# Nanobody variants against a Flavobacteriaceae MORN repeat protein

Target, a MORN repeat protein from Flavobacteriaceae (possibly a single domain): MKFVVFISILFFVSCKINRTNKGIAVGKWKYVSGTTSERLVITGKYDRKGREKGVWKYYRNDTLFRSEKYFYPYSADVLFHKNGKVSEIGKSFTSQNKWTKTGTWYYFNEHEKLTDSITFEN

Starting nanobody (VHH): DVQLVESGGGLVQAGGSLRLSCAASGFTFSNNFMYWGRQAPGKGREWVSFIDDDGSQTAYASSVKGRFTISRDNAKNTLYLQMNNLKPEDTALYYCAKRDAYYGEPDEDSWGQGTQVTVSS

Predicted starting complex, target first:
């Protein structure tokens, strides 16, 4: 982990990801954490003001489990079962680094049958 | 080892109250969203209530809103459900569940074993 991050930070090569501008994250970002057997990878983009933009994807051991599409400060969120089928659909709102669910969230079983919902009133 | 242990269930007459507790260990409680769910005999599980990691956001199923109150004490690693004006249809096994607030996966939620609540008419 530390050696991979160290190599990425050296910036002697034209690095197209993990850039900052005056301490603000900008452009394409890839976060890698965890062990080799429990690797978490998160990819996405920031705009020039450091706000999430576009599609953010979350992987555990190379399996996608969450996708967020940003219309800052809102996101449309989809989470996935291990078999790749939709598990949850909802929306979120970001304020002051607080990620908050909003609206109605829908829950599906491993055959994508709707099984429950809960409404968040903000 | 993640452990979630519910307590406070029992037999109560309609109109009565119960307070459920969920004692948590083996994980950083304050990094997790917490849930109460319930399952009545012969029925599927249903979500009852949600509380976020610092307690600033809560949500309730429409069938319990106004009667149930979820809360948490992050210093004591304990989740609570105050249930007032109980009805026979609230009879169920009540369990707590957790998910890492920002990195939690579906299908990897941890659940307690549950505490039985029985409401007699």
């Amino acid at each position: 982990m530390k050696f991979v991050v160290f190599i990425s930070i050296l910036f002697f090569v034209s690095c197209k990801i993990n850039r900052t501008n005056k301490g603000i994250a900008v452009g394409k970002w890839k976060y890698v954490s965890g062990t080799t057997s429990e690797r978490l990878v998160i990819t996405g983009k920031y705009d020039r003001k450091g706000r999430e933009k576009g599609v953010w994807k979350y992987y555990r051991n190379d399996t996608l489990f969450r996708s967020e599409k940003y219309f800052y400060p809102y996101s449309a969120d989809v989470l996935f079962h291990k078999n790749g089928k939709v598990s949850e659909i909802g929306k979120s709102f970001t304020s002051q680094n607080k990620w908050t669910k909003t609206g109605t969230w829908y829950y599906f079983n491993e055959h994508e049958k709707l099984t429950d919902s809960i409404t968040f009133e903000n | 080892d993640v452990q979630l242990v519910e307590s406070g269930g029992g037999l109560v007459q309609a109109g009565g109250s119960l307070r459920l507790s969920c004692a948590a260990s083996g994980f950083t409680f304050s990094n997790n969203f917490m849930y109460w769910g319930r399952q009545a005999p012969g029925k599927g599980r249903e979500w009852v209530s949600f509380i976020d990691d610092d307690g600033s956001q809560t949500a309730y199923a429409s069938s319990v809103k106004g009667r149930f109150t979820i809360s948490r004490d992050n210093a004591k690693n304990t989740l609570y459900l105050q249930m007032n004006n109980l009805k026979p249809e609230d009879t169920a096994l009540y369990y707590c569940a957790k998910r890492d607030a920002y990195y939690g996966e579906p299908d990897e939620d941890s659940w307690g074993q549950g505490t039985q609540v029985t409401v007699s008419s």

The site lay mostly on the target's strands. In the starting model, the binder's CDR2 surrounded target Lys98 with aspartates and covered target Phe120, while framework Trp47 rested on target Tyr107 and Asp116. CDR3 spanned a mixed surface that included the target's hydrophobic Phe65, Leu79 and Trp99 and its charged Arg60, Lys82 and Glu88.

All structures, and all judgments of whether a change strengthened, weakened or maintained binding, were computed rather than measured. Numbering is sequential along each chain and follows no antibody scheme. The parent is the best design at each point.

## 1. Ala59→Gly

Ala59→Gly in CDR2 was expected to hurt binding, and the parent stayed. Alanine's methyl group had rested against target Phe120, whereas glycine only grazed target Ile118, Thr119 and Phe120. Binder Ser56 gained a hydrogen bond to target Lys98, but binder Glu46 came near the like-charged target Asp116. Lost packing and added repulsion may have outweighed the gains.

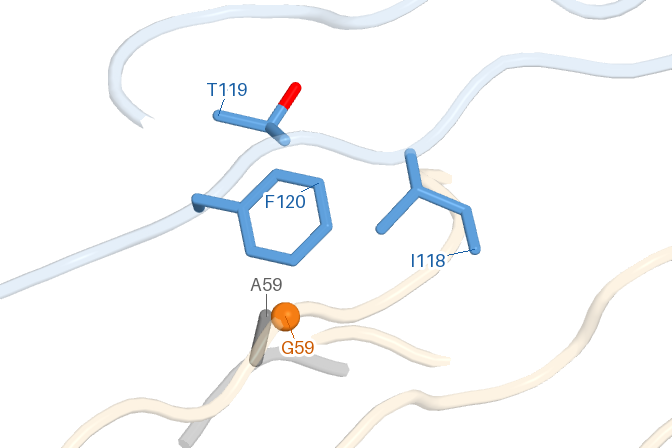
Ala59→Gly, with the old side chain in gray, the new residue in orange and target Ile118, Thr119 and Phe120 in blue. Each close-up shows one of several predicted models, with close polar atoms joined by dashes; the text counts only contacts that most of the models share.

## 2. Tyr103→Arg

Tyr103→Arg in CDR3 gave a far poorer predicted binder and was dropped. The tyrosine had lain against target Leu40, Ile42 and Tyr58, a largely nonpolar patch that probably suits a ring better than a charge. The variant could not be placed reliably, so its contacts are unknown.

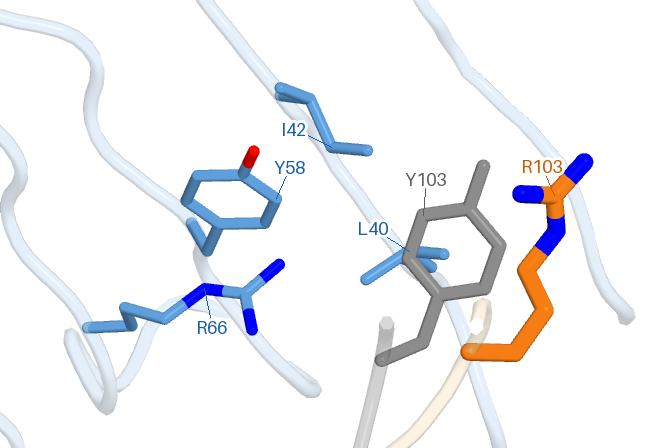
Tyr103→Arg laid onto the parent's pose, beside target Leu40, Ile42, Tyr58 and Arg66.

## 3. Asp54→Glu and Gly104→Tyr

Together, Asp54→Glu in CDR2 and Gly104→Tyr in CDR3 were predicted to destabilize the complex severely, and neither was kept. Asp54 had formed a salt bridge with target Lys98, and Gly104 had brushed target Phe65 and Leu79. No dependable binding geometry emerged. The ring may have crowded the interface, or the longer acid may have fitted poorly, but the effects cannot be separated.

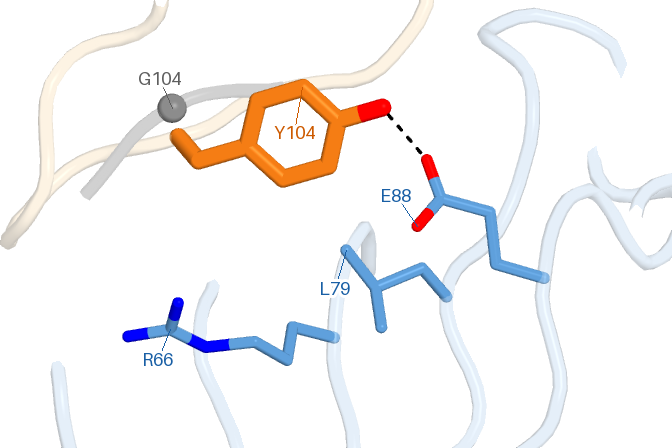
Gly104→Tyr with target Arg66, Leu79 and Glu88.

## 4. Asp52→Thr

The design carrying Asp52→Thr in CDR2 was a poorer predicted binder and was set aside. Aspartate had paired with target Lys98, while neutral threonine found no lasting partner. More distant contacts also disappeared, including binder Trp47's backbone hydrogen bond to target Asp116 and binder Lys65's salt bridge to target Glu121. This suggests that Asp52 helped seat that whole side of the nanobody.

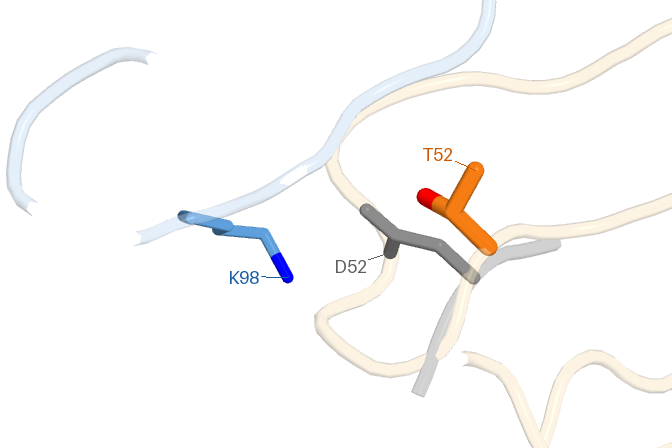
Asp52→Thr beside target Lys98.

## 5. Pro106→Ser

Pro106→Ser in CDR3 was expected to hurt greatly, leaving the parent in place. Proline had nestled against target Leu79 and Ser87, and with serine the binder's position became uncertain. A flexible, polar residue probably supplied neither the ring's nonpolar surface nor its restraint on the loop.

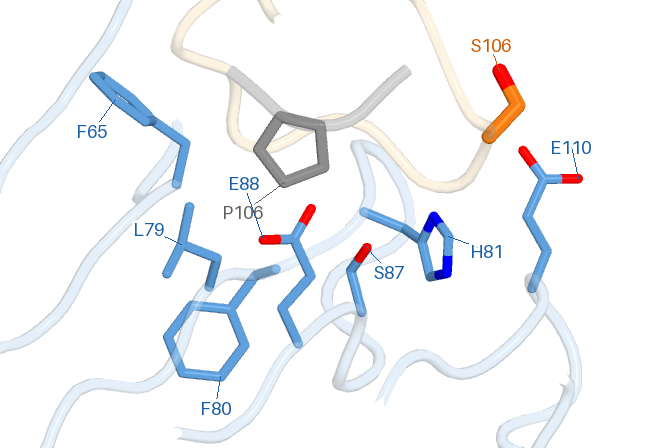
Pro106→Ser laid onto the parent's pose, near target Phe65, Leu79, Phe80 and Ser87.

## 6. Glu105→Gly

Glu105→Gly in CDR3 was predicted to stabilize the complex, and this design became the parent. Glutamate had lain against target Arg60 and Phe65, forming a salt bridge with the arginine, while glycine only skimmed Phe65. Binder Glu108 left target Lys82 and took over the bridge to Arg60. The charge pairing thus survived, and glycine may have let the loop settle with less strain.

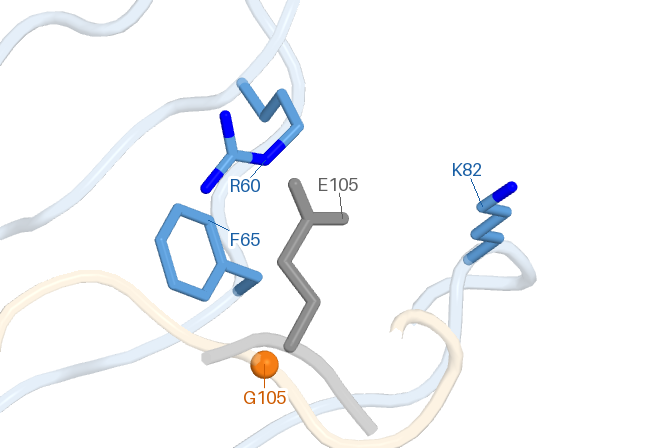
Glu105→Gly with target Arg60, Phe65 and Lys82.

## 7. Asp52→Asn and Pro106→Arg

Combining Asp52→Asn in CDR2 with Pro106→Arg in CDR3 produced a much poorer predicted binder, which was discarded. Asparagine removed a charge that had paired with target Lys98. Arginine put a long, charged chain where proline had fitted against target Leu79, Phe80 and Ser87. Either could explain why the modelled complex became unreliable.

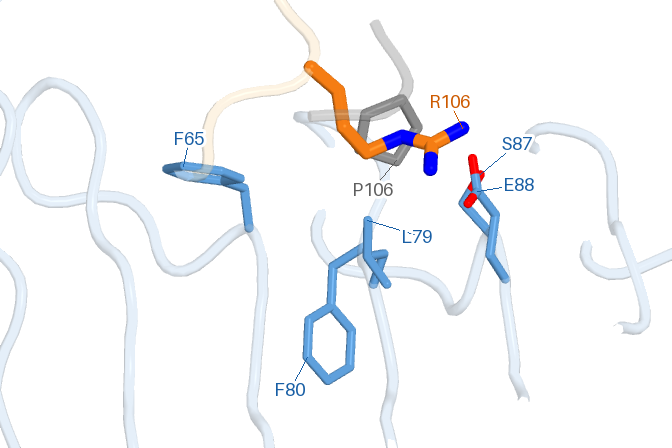
Pro106→Arg laid onto the parent's pose, among target Phe65, Leu79, Phe80 and Ser87.

## 8. Glu108→Trp

Strong destabilization was predicted for Glu108→Trp in CDR3, so glutamate stayed. It had leaned on target Arg60 and supplied the salt bridge formerly made by binder Glu105. The variant had no well-defined placement, plausibly because a bulky, neutral ring could not replace that pairing.

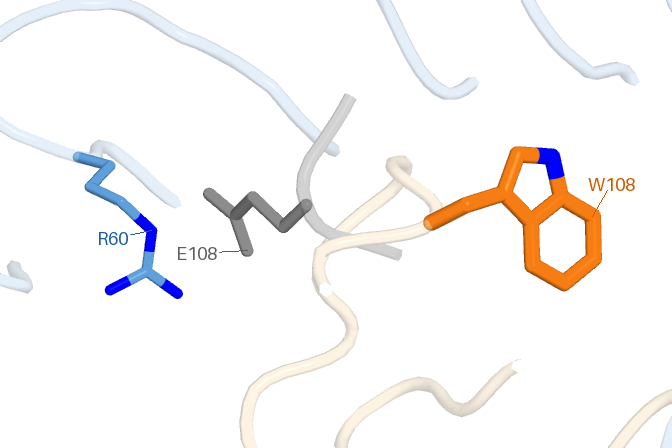
Glu108→Trp laid onto the parent's pose, beside target Arg60.

## 9. Ala59→Gly

Ala59→Gly in CDR2, now made alongside Gly105, was expected to help and was carried forward. As before, packing against target Phe120 gave way to glancing contact. This time binder Glu46 settled against target Asp116, and binder Phe50 and Gln57 against target Lys101. Losses included binder Phe33's contact with target Trp99 and binder Glu108's bridge to target Arg60. The contrast with design 1 suggests that CDR3 influenced how CDR2 could sit, although the contacts do not show how.

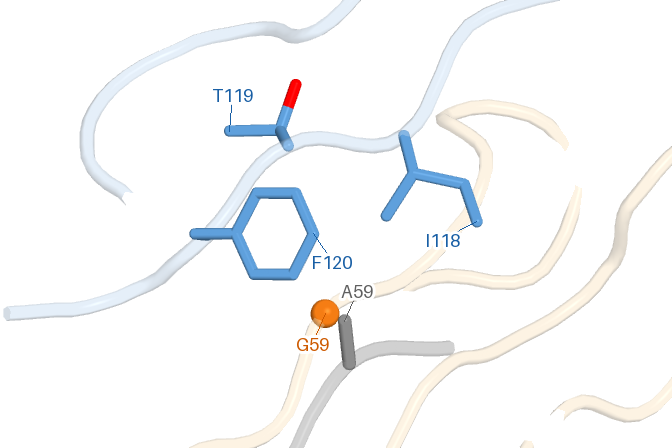
Ala59→Gly facing target Ile118, Thr119 and Phe120.

## 10. Gly104→Glu

With Gly104→Glu in CDR3, the nanobody was a far poorer predicted binder, and the parent stood. Glycine had lightly touched target Arg60 and Phe65. Despite that nearby positive charge, the glutamate variant found no convincing fit. Read with design 3, this suggests that the position has little room or needs glycine's backbone freedom.

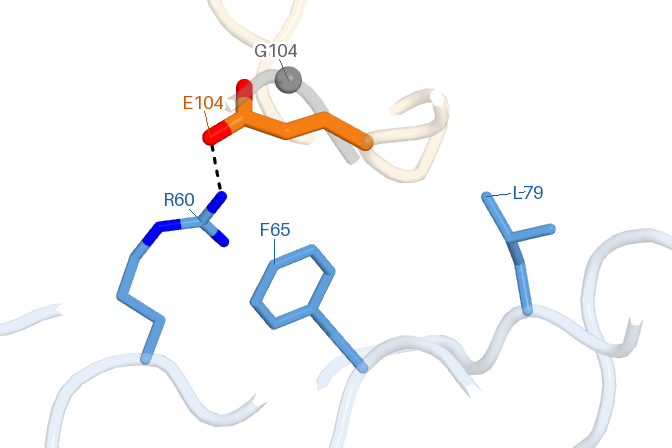
Gly104→Glu with target Arg60, Phe65 and Leu79.

## 11. Arg99→Asn and Asp107→Tyr

The CDR3 pair Arg99→Asn and Asp107→Tyr was expected to hurt badly and was not retained. Arg99 had formed a salt bridge with target Glu88, and Asp107 had hydrogen-bonded to target His81 and the backbone of target Lys82. Losing these polar links may explain why no trustworthy arrangement was found, but neither change was tested alone.

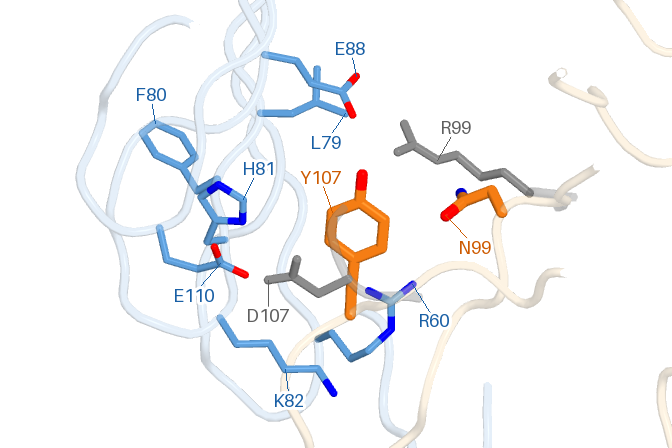
Arg99→Asn and Asp107→Tyr laid onto the parent's pose, near target His81, Lys82 and Glu88.

## 12. Asp107→Glu and Glu108→Asp

Asp107→Glu with Glu108→Asp in CDR3 made a better predicted binder, which became the parent. Glu107 kept the packing and backbone hydrogen bond at target Lys82, lost target His81, and no longer sat near target Glu110. Asp108 paired with target Arg60 instead of Lys82 and was clear of target Glu38. Binder Phe33 regained target Trp99, while binder Tyr103 lost target Leu40. Exchanging the acids' lengths may have eased repulsion, though the credit belongs to the pair.

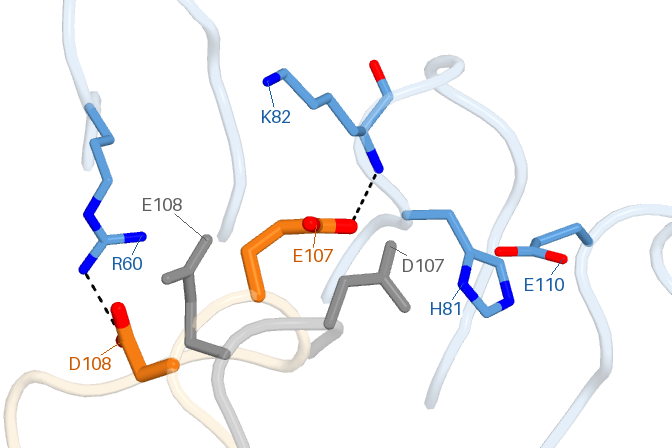
Asp107→Glu and Glu108→Asp with target Arg60, His81, Lys82 and Glu110.

## 13. Gly59→Ala

The CDR2 reversal Gly59→Ala was predicted to destabilize the complex, so glycine remained. Alanine again met target Phe120, and binder Tyr103 regained target Leu40 and Ile42. However, binder Glu46, Phe50 and Ser56 lost their respective contacts with target Asp116, Lys101 and Lys98. In this background, the methyl group may have held neighbouring residues away from the target.

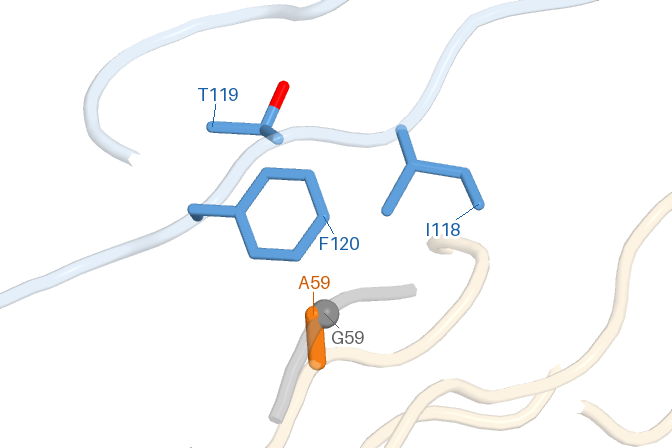
Gly59→Ala facing target Ile118, Thr119 and Phe120.

## 14. Tyr102→Glu

Tyr102→Glu in CDR3 was expected to hurt severely and was dropped. Tyrosine had lain against target Lys2 and Trp99, with its backbone hydrogen-bonded to target Arg66. Glutamate kept none of these contacts and met only target Phe3. A flexible acid was probably a poor substitute for a broad ring beside the tryptophan.

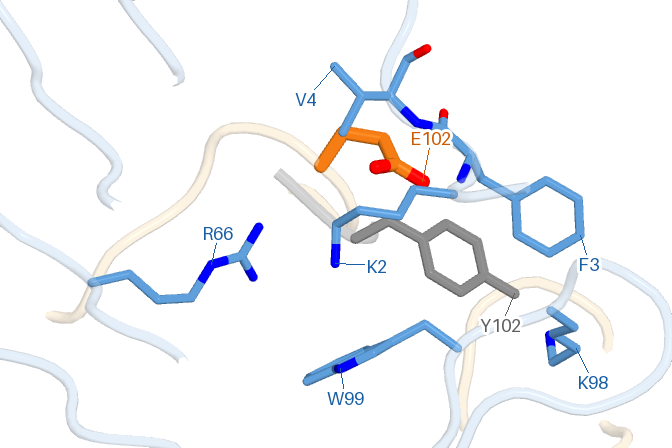
Tyr102→Glu with target Lys2, Phe3, Arg66 and Trp99.

## 15. Gly59→Trp and Tyr103→Glu

Gly59→Trp in CDR2 plus Tyr103→Glu in CDR3 yielded a much poorer predicted binder, and the parent was kept. Gly59 had skimmed target Ile118 through Phe120, where tryptophan may not fit. Tyr103 had rested on target Lys2 and Phe3 and hydrogen-bonded to the lysine's backbone, a role glutamate would be unlikely to fill. The variant's placement was unresolved, and neither change can be blamed alone.

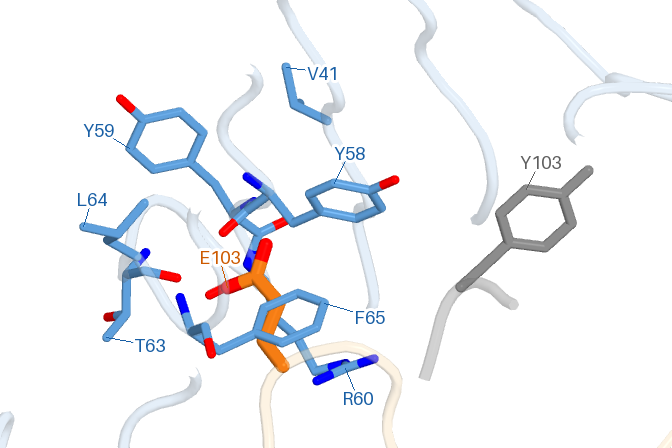
Tyr103→Glu laid onto the parent's pose, near target Tyr58, Tyr59, Arg60 and Phe65.

## The best design and what the target favors

Design 12 ranked highest and was a far better predicted binder than the start. It carried Ala59→Gly, Glu105→Gly, Asp107→Glu and Glu108→Asp.

Final sequence: DVQLVESGGGLVQAGGSLRLSCAASGFTFSNNFMYWGRQAPGKGREWVSFIDDDGSQTGYASSVKGRFTISRDNAKNTLYLQMNNLKPEDTALYYCAKRDAYYGGPEDDSWGQGTQVTVSS

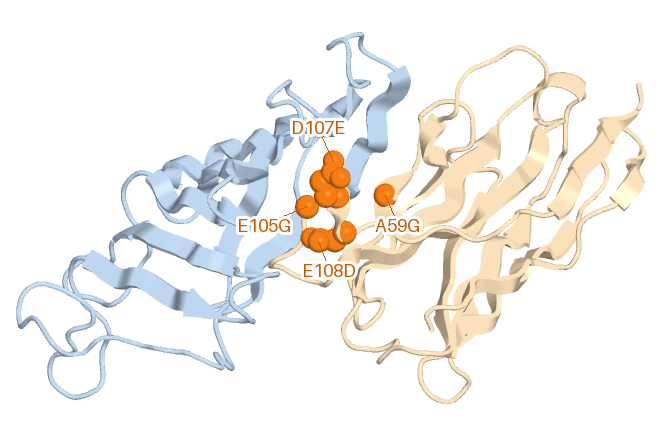
The final complex, with the target in pale blue, the binder in pale orange and side chains that differ from the start as orange spheres.

The predictions favor a binder that matches the target's scattered charges. In the final model, binder Asp52, Asp53 and Asp54 met target Lys98, binder Asp108 met target Arg60, and binder Arg99 met target Glu88. Single changes supported an acid at 52 and 108. Binder Trp47, Phe50, Gln57, Thr58 and Tyr60 lined the target's last strand through packing and hydrogen bonds, but were never varied.

Within CDR3, the predictions favor tyrosines at 102 and 103, glycines at 104 and 105, proline at 106 against target Leu79, and Glu107 together with Asp108. Glycine at binder position 59 was preferred only once Gly105 was present, so it needs rechecking whenever CDR3 changes. The predictions argue against replacing either tyrosine with a charged residue, enlarging position 104, removing the proline, or giving up the acids at 52 and 108.